Researcher: What surface does the binder cover? The target is an antibiotic biosynthesis monooxygenase family protein from Sphingomonadaceae, and the binder is a nanobody, with both chains numbered sequentially.

Target: MIQELNIVHVDPKGLTEFENAFAKARELLLHCPGCLGAGLLRSIEVAGKYLVRVDWAELSDHVDRYPASAIAPQVRALLAPHIKAIDPGHFQQVAP

Starting nanobody: QVQLVESGGGLVQAGGSLRLSCVVSGSISSSNVVGWYRQAPGKQRELVAAITSRGTTNYVDSVKGRFTISKDNAKKTVYLQMNSLKPEDTADYFCNLWNYLRPTEEVWGQGTQVTVSS

Co-folded model of the target and the binder:
């Protein structure tokens, strides 16, 4: 299992809209083969800063299978208009 | 800066074939994905086919078995071979390049018209 963890910055004028868009995007992601879950964390310190988490069974599920899928453009259409900056990454747990 | 230039569209009779080309200028990364989309008048743009840097492909159901997406890395070109064309395939066809690590990073070509007559 790997975690896709993205720090995103969203226009502070559209926070509710972004959170609603993520809920819709999560439902789509849960239908992707290899997607084990998704979540959204809001920064306590910085308005508009979020951590987007998507859990994948294998790295290839996100970096190859998902980008080829018909779901990827739908998720992009929902989320990308809200995102002003992104710091992406893949992580593997090495300690509890 | 990445630019996409489509070519190969035109008028063709039903049952015919066309091959579209999308030439990519600029830098391409392993996280880029290239897709062909189409838009008929008054309709939303829809995905037709996609290919990843590793060569994994996907197709919308209505074109499976008729269309083939492929790439030539040396020429930085992505092809859409369209066989057994139907009048409902009539649309503007657009090449798209995006980045799955940075999905706000997206480039569109200008499009090439495909018209399929009966």
């Amino acid at each position: 299992m790997i975690q896709e963890l993205n720090i995103v910055h969203v226009d502070p004028k559209g926070l509710t809209e972004f959170e609603n868009a993520f809920a819709k995007a999560r439902e789509l992601l849960l239908h992707c083969p290899g997607c084990l879950g998704a979540g959204l964390l809001r920064s306590i310190e910085v308005a508009g800063k979020y951590l987007v988490r998507v859990d994948w069974a294998e790295l290839s599920d996100h970096v190859d299978r998902y980008p080829a899928s018909a779901i990827a453009p739908q998720v992009r259409a929902l989320l990308a208009p809200h995102i002003k900056a992104i710091d992406p990454g893949h992580f593997q747990q090495v300690a509890p | 800066q990445v630019q996409l230039v489509e070519s190969g569209g035109g008028l063709v009779q039903a049952g015919g074939s066309l091959r579209l080309s999308c030439v990519v200028s600029g830098s391409i990364s392993s996280s880029n994905v290239v897709g062909w989309y189409r838009q008929a008048p008054g309709k939303q743009r829809e995905l037709v086919a996609a290919i990843t840097s590793r060569g994994t492909t996907n197709y919308v159901d209505s074109v499976k078995g008729r269309f083939t997406i492929s790439k030539d890395n040396a020429k930085k070109t992505v092809y859409l071979q369209m066989n057994s064309l139907k009048p409902e395939d009539t649309a503007d066809y657009f090449c798209n390049l995006w980045n799955y690590l940075r999905p706000t990073e997206e480039v569109w070509g200008q499009g090439t018209q495909v018209t399929v007559s009966s």

Modeller: It covers a helical stretch around the target's D64, P67 and A68, a helix carrying R76 and A80, the loop residue I83, and a strand with I86 and P88. The nanobody's CDR2 lies over D64 and A68, while CDR3 spans from P67 to the strand. All structures and binding outcomes here are computed predictions, with no experimental measurement behind them.

Researcher: Each substitution is in the nanobody, and each variant is compared with the best design so far, the baseline. What does R102->Y in CDR3 do?

Modeller: It is predicted to stabilize the complex, and Y102 enters the baseline. Arginine lies against the target's I86 and P88 and hydrogen-bonds to the I86 backbone. Tyrosine gives up that bond but keeps both neighbours. An uncharged side chain may simply suit this nonpolar patch better.

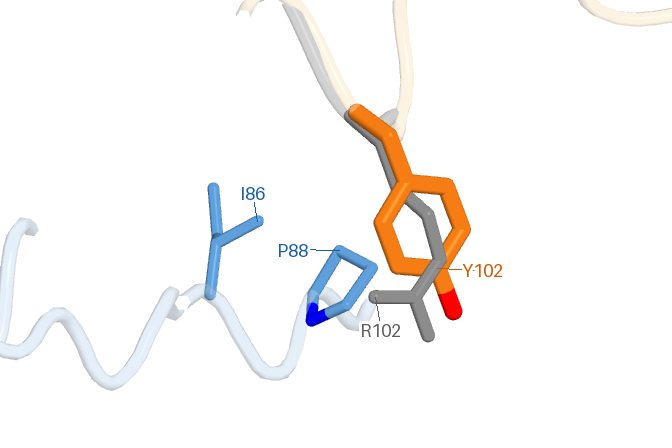
R102->Y beside the target's I86 and P88, with the old side chain gray, the new one orange and target residues blue. Throughout, dashed lines are the polar contacts of just the one model drawn; only those that persist from model to model count as bonds in the text.

Researcher: What about N96->A, at the base of CDR3?

Modeller: Predicted affinity is much lower. N96 only grazes the target's R76, and alanine makes no lasting contact. So small a change at the interface hardly explains the loss; perhaps asparagine helps hold CDR3 in shape.

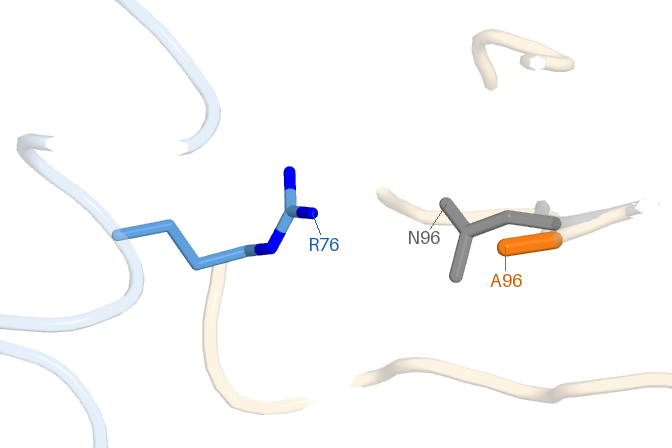
N96->A near the target's R76.

Researcher: And L101->V, further along that loop?

Modeller: This is predicted to destabilize the complex greatly. Both side chains meet the target's P88, but the nanobody's framework residue Y37 loses its hydrogen bond to the target's R76. The shorter, beta-branched valine may seat the loop differently, though the contacts leave the size of the drop unexplained.

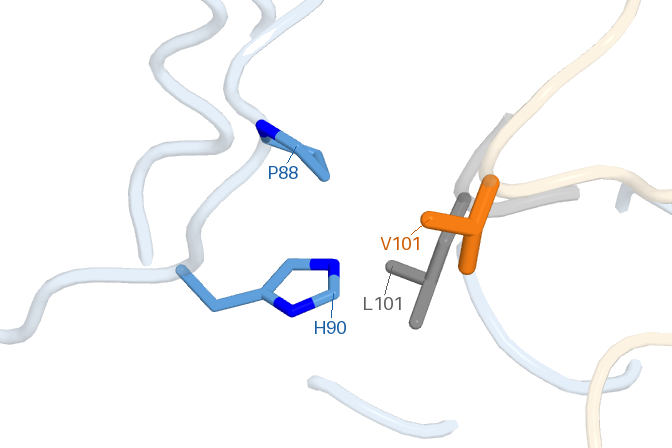
L101->V with the target's P88 and H90.

Researcher: How does T52->Y in CDR2 fare?

Modeller: Predicted affinity falls sharply. Threonine hydrogen-bonds to the target's D64 and nestles against P67 and A68. With tyrosine, the nanobody has no reliably predicted placement, so its contacts cannot be read. A large ring probably has no room so close to the helix.

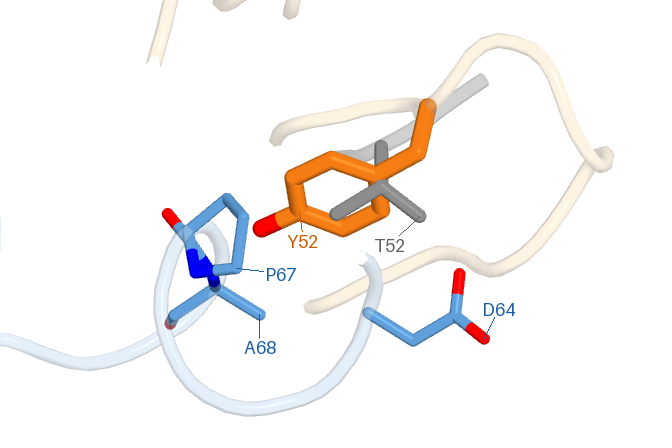
T52->Y beside the target's D64, P67 and A68.

Researcher: Suppose V33->R in CDR1 comes with R54->G in CDR2?

Modeller: The pair is predicted to be strongly destabilizing. In the baseline, V33 rests on the target's P67 and R54 on D64, whereas the variant's binding position is uncertain. Arginine might crowd the proline, and glycine leaves no side chain to meet D64, but their effects cannot be separated.

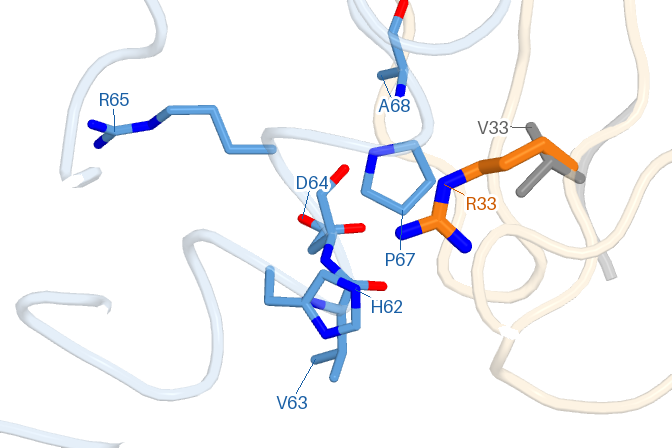
V33->R, with the variant overlaid on the baseline pose, near the target's H62, V63, D64, R65, P67 and A68.

Researcher: What happens with T52->A, L101->F, P103->F and E106->H together?

Modeller: Predicted affinity is lower. F101 extends from the target's P88 to H62, G89 and H90, and F103 trades R76 and I86 for A80 and I83. However, A52 cannot hydrogen-bond to D64, and H106 touches R76 without glutamate's salt bridge. The nanobody's T56 and Y37 also lose hydrogen bonds, although R54 gains a salt bridge to D64. The polar losses may outweigh the added packing.

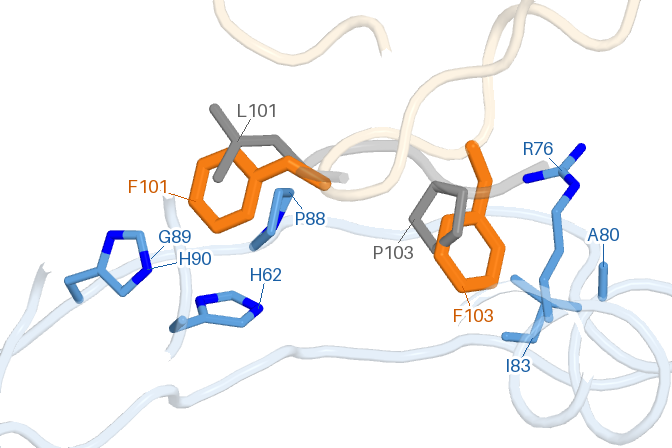
L101->F and P103->F among the target's H62, R76, A80, I83, P88, G89 and H90.

Researcher: And the combination of T56->H, N58->D, Y100->F and P103->L?

Modeller: It is predicted to stabilize the complex and becomes the baseline. H56 gives up threonine's hydrogen bond to the target's D64 but lies along both D64 and R65. D58 stays against A68 without bonding to its backbone. F100 adds H62 to its contacts with V63 and P67, and L103 makes a backbone hydrogen bond to R76. Elsewhere in the nanobody, R54 forms a salt bridge with D64, while T52 and Y37 lose hydrogen bonds. This variant alone cannot assign the credit.

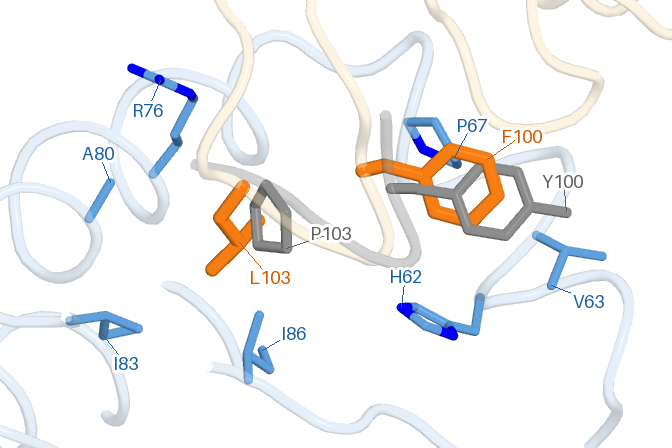
Y100->F and P103->L with the target's H62, V63, P67, R76, A80, I83 and I86.

Researcher: What does the reversal D58->N do by itself?

Modeller: It lowers predicted affinity, so aspartate stays. Asparagine keeps the contact with the target's A68 and even restores the hydrogen bond to its backbone. The contacts therefore don't explain the preference, and an extra hydrogen bond is no guarantee of improvement.

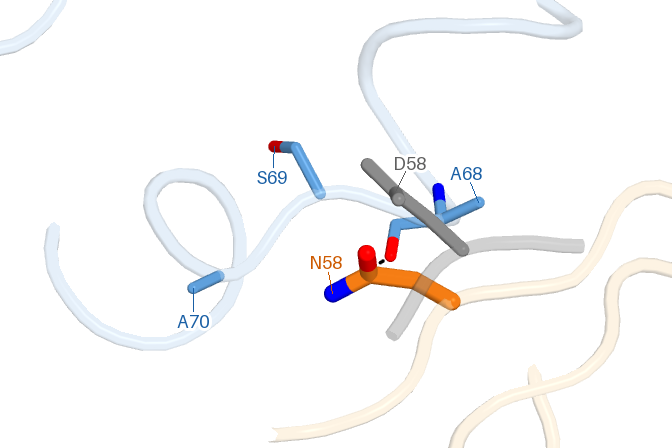
D58->N beside the target's A68, S69 and A70.

Researcher: How about T52->S with L101->N?

Modeller: Together they are predicted to destabilize the complex. Serine hydrogen-bonds to the target's D64 but loses threonine's contacts with P67 and A68. N101 still meets P88, now setting a polar amide against a nonpolar ring. Both substitutions remove hydrocarbon surface, and either could be responsible.

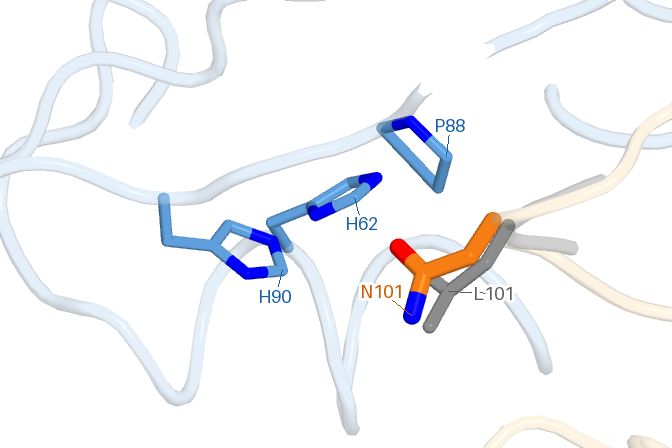
L101->N near the target's H62, P88 and H90.

Researcher: And R54->N with T104->Q?

Modeller: Predicted affinity is about the same, and the baseline stands. N54 replaces the salt bridge to the target's D64 with a hydrogen bond. Q104 reaches I83, where threonine in this baseline only brushes R76. The salt bridge seems replaceable, unless a gain at one position masks a loss at the other.

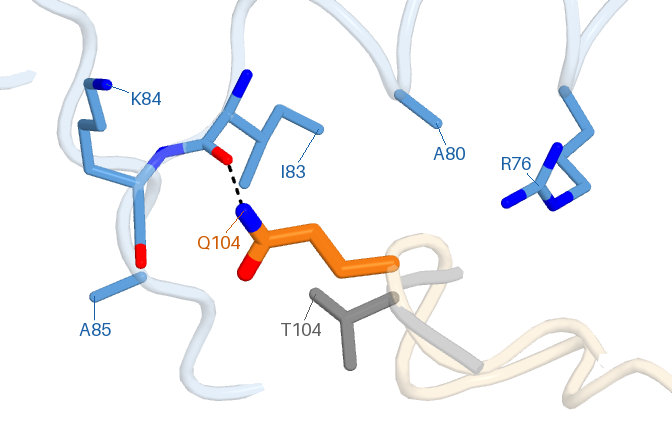
T104->Q with the target's R76, A80, I83, K84 and A85.

Researcher: What comes of T104->P alone?

Modeller: The complex is predicted to be less stable. Proline makes fuller contact with the target's R76 and A80, while the nanobody's T52 shifts from P67 to D64. Those contacts offer no clear reason. Proline restricts the backbone and lacks an amide hydrogen, which may be awkward at this point in CDR3.

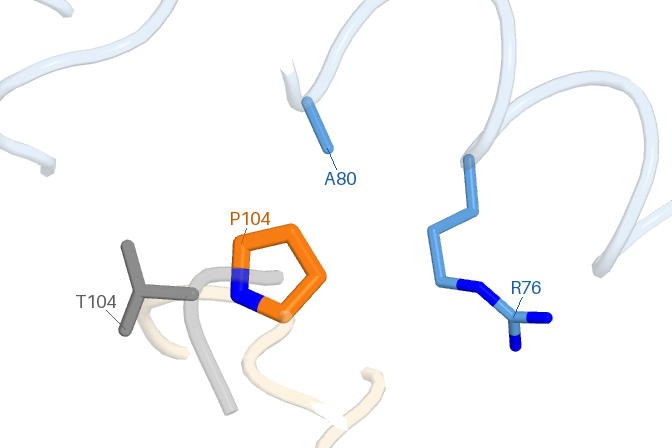
T104->P beside the target's R76 and A80.

Researcher: What if R54->H is paired with F100->L?

Modeller: Predicted affinity goes down. H54 hydrogen-bonds to the target's D64 in place of the salt bridge, and L100 keeps H62, V63 and P67 while adding Y66. The nanobody's T52 also regains its bond to D64. A flat ring at 100 may fit better than leucine, but the histidine could equally be the cause.

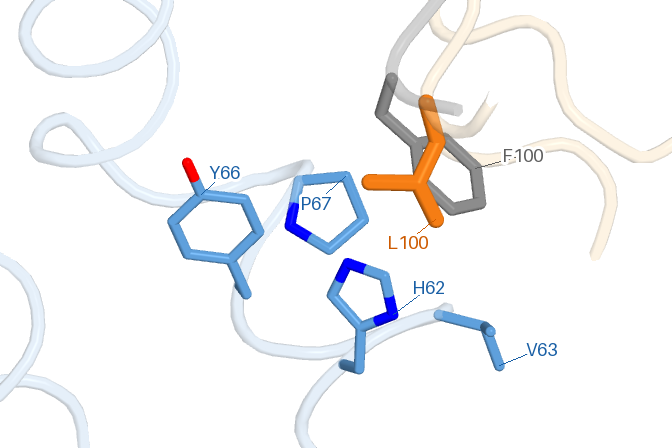
F100->L among the target's H62, V63, Y66 and P67.

Researcher: How do F100->Y and Y102->N behave together?

Modeller: They leave predicted affinity essentially unchanged. Y100 keeps the target's V63 and P67 but not H62, and N102 keeps I86 but not P88. Meanwhile the nanobody's Y37 recovers its hydrogen bond to R76 and its contact with P73, which may compensate. The baseline keeps F100 and Y102.

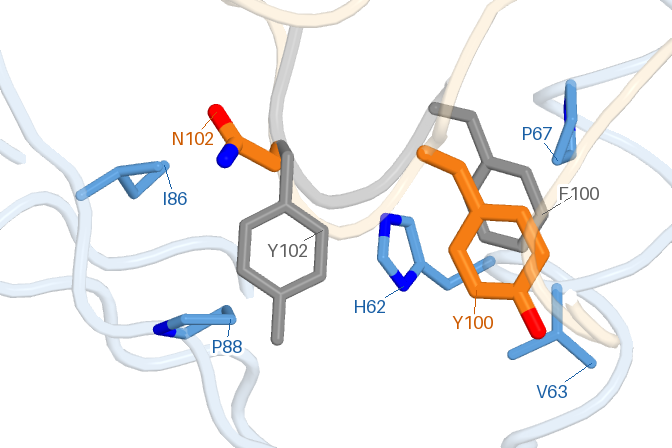
F100->Y and Y102->N with the target's H62, V63, P67, I86 and P88.

Researcher: And F100->Y on its own?

Modeller: That is predicted to be roughly neutral, so F100 remains. Either ring covers the target's H62, V63 and P67, and the hydroxyl appears to matter little. This also suggests that asparagine at 102 is tolerated, so that position need not be aromatic.

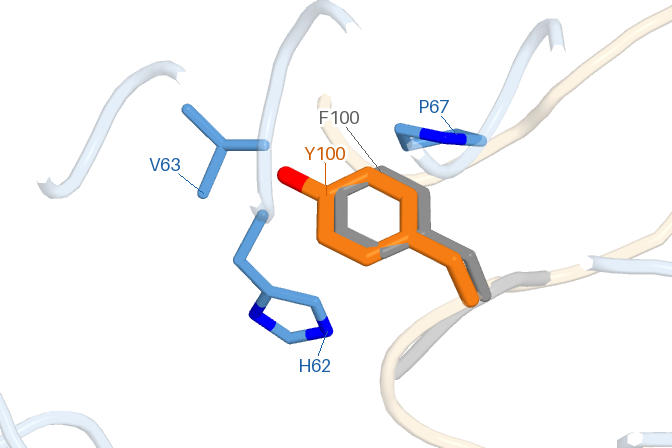
F100->Y beside the target's H62, V63 and P67.

Researcher: What about R54->L, D58->E, Y102->G and L103->V?

Modeller: This set is predicted to destabilize the complex severely. L54 touches the target's D64 but cannot pair with its charge, and E58 stays against A68. G102 loses P88 and scarcely reaches I86, while V103 swaps the backbone bond to R76 for contact with I83 and I86. Uncovering the strand and putting leucine beside an acid are both plausible costs, though neither is isolated.

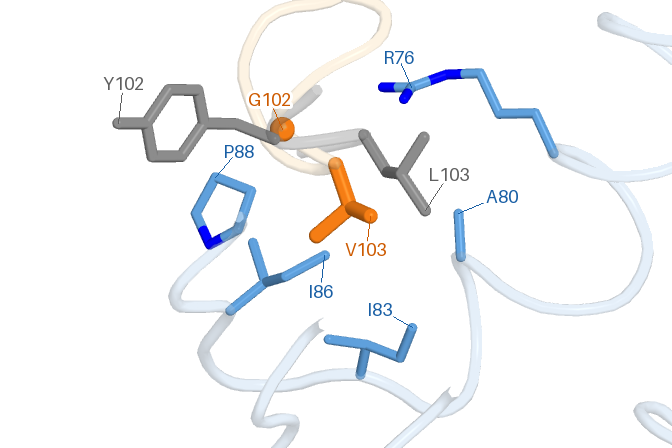
L103->V and Y102->G with the target's R76, A80, I83, I86 and P88.

Researcher: How does D58->P turn out?

Modeller: Predicted affinity is far lower. Aspartate sits against the target's A68, whereas proline only skims A68 and S69, and the nanobody's framework residue L47 loses contact with A70. Proline may distort the nanobody's backbone here and loosen this edge of the interface.

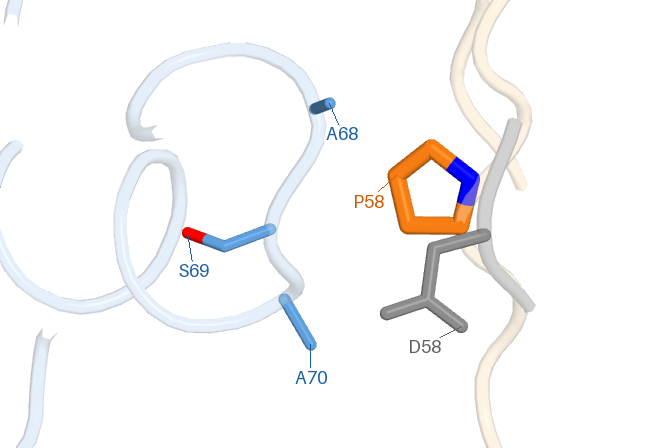
D58->P, with the baseline nanobody overlaid on the new pose, near the target's A68, S69 and A70.

Researcher: And R54->Y, L101->N, Y102->V and L103->G as a group?

Modeller: A large loss of stability is predicted for the complex. Y54 lies on the target's V63 and D64 without a salt bridge. N101 still meets P88, V102 retains only I86, and G103 loses the backbone bond to R76, hardly reaching it or A80. Shrinking consecutive CDR3 side chains probably weakens the cover over this nonpolar surface, but no single substitution can be blamed.

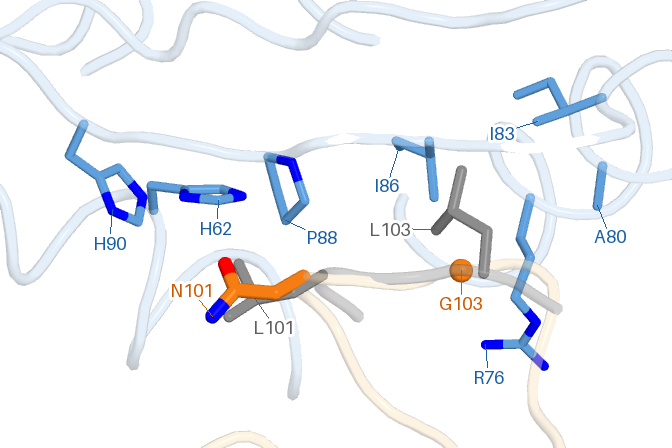
L101->N and L103->G among the target's H62, R76, A80, I83, I86, P88 and H90.

Researcher: What does V34->M in CDR1 do alongside L103->I?

Modeller: Predicted affinity is higher, and both join the baseline. I103 exchanges the backbone bond to the target's R76 for a nonpolar contact with I83. The nanobody's T52 moves off P67 and hydrogen-bonds to D64, while W98 gains contact with P67. Neither valine nor methionine at 34 steadily touches the target, so any effect there is presumably indirect. Either substitution could supply the gain.

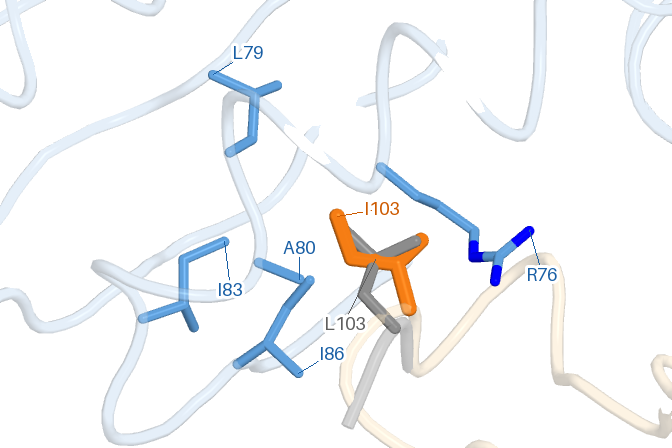
L103->I with the target's R76, L79, A80, I83 and I86.

Researcher: What happens with V33->D, H56->V, L101->Y and T104->N?

Modeller: They are predicted to destabilize the complex markedly. D33 nearly loses valine's contact with the target's P67, and V56 leaves D64 and R65 for A68. Y101 adds H90 to P88, while N104 keeps I83 but loses A80. The nanobody's W98 also comes away from P67 and A72, and T52 loses its bond to D64. A charge beside P67 may disrupt the central packing, though the other substitutions could contribute.

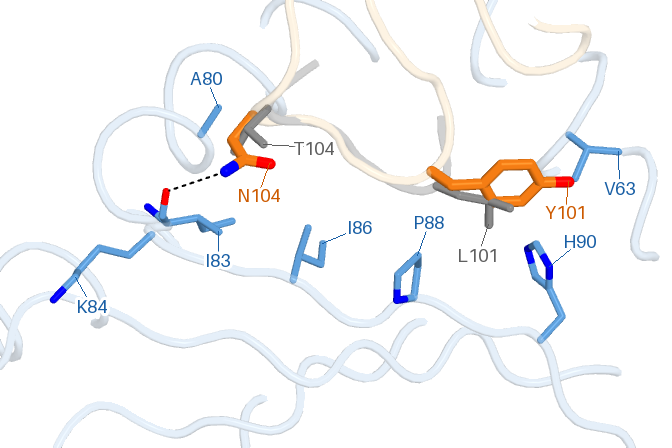
L101->Y and T104->N with the target's V63, A80, I83, K84, I86, P88 and H90.

Researcher: Which design is best overall?

Modeller: The one carrying V34->M, T56->H, N58->D, Y100->F, R102->Y and P103->I relative to the start. Its predicted affinity is much higher than the starting nanobody's, and its interface is modelled with confidence.

Final nanobody: QVQLVESGGGLVQAGGSLRLSCVVSGSISSSNVMGWYRQAPGKQRELVAAITSRGHTDYVDSVKGRFTISKDNAKKTVYLQMNSLKPEDTADYFCNLWNFLYITEEVWGQGTQVTVSS

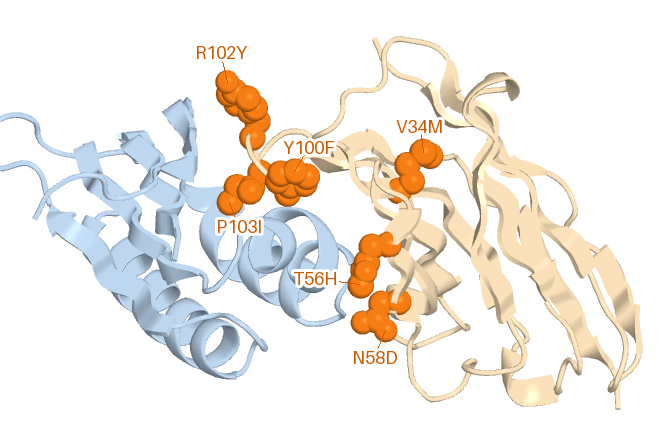
The final complex, with the target pale blue, the nanobody pale orange and side chains that differ from the start as orange spheres.

Researcher: So what does this target want from a binder?

Modeller: The predictions favor nonpolar cover over its helices and strand, with polar partners for D64 and R76. In the nanobody, V33, W98 and a ring at 100, either F or Y, surround the target's P67. L101 and Y102 cover P88 and I86, and I103 and T104 meet the I83 region. Leucine is preferred to valine at 101, and tyrosine to arginine at 102, where asparagine also seems acceptable.

For the target's D64, the favored arrangement is a small hydrogen-bonding T52, flanked by H56 and by R54, which may be replaceable with asparagine. E106 supplies the salt bridge to the target's R76. Aspartate is favored at 58, and N96 is worth keeping despite its slight contact.

The predictions argue against a bulky ring at 52, proline at 58 or 104, and alanine at 96. Charge at 33 and glycine at 102 or 103 also look unfavorable, though that evidence comes only from combined substitutions.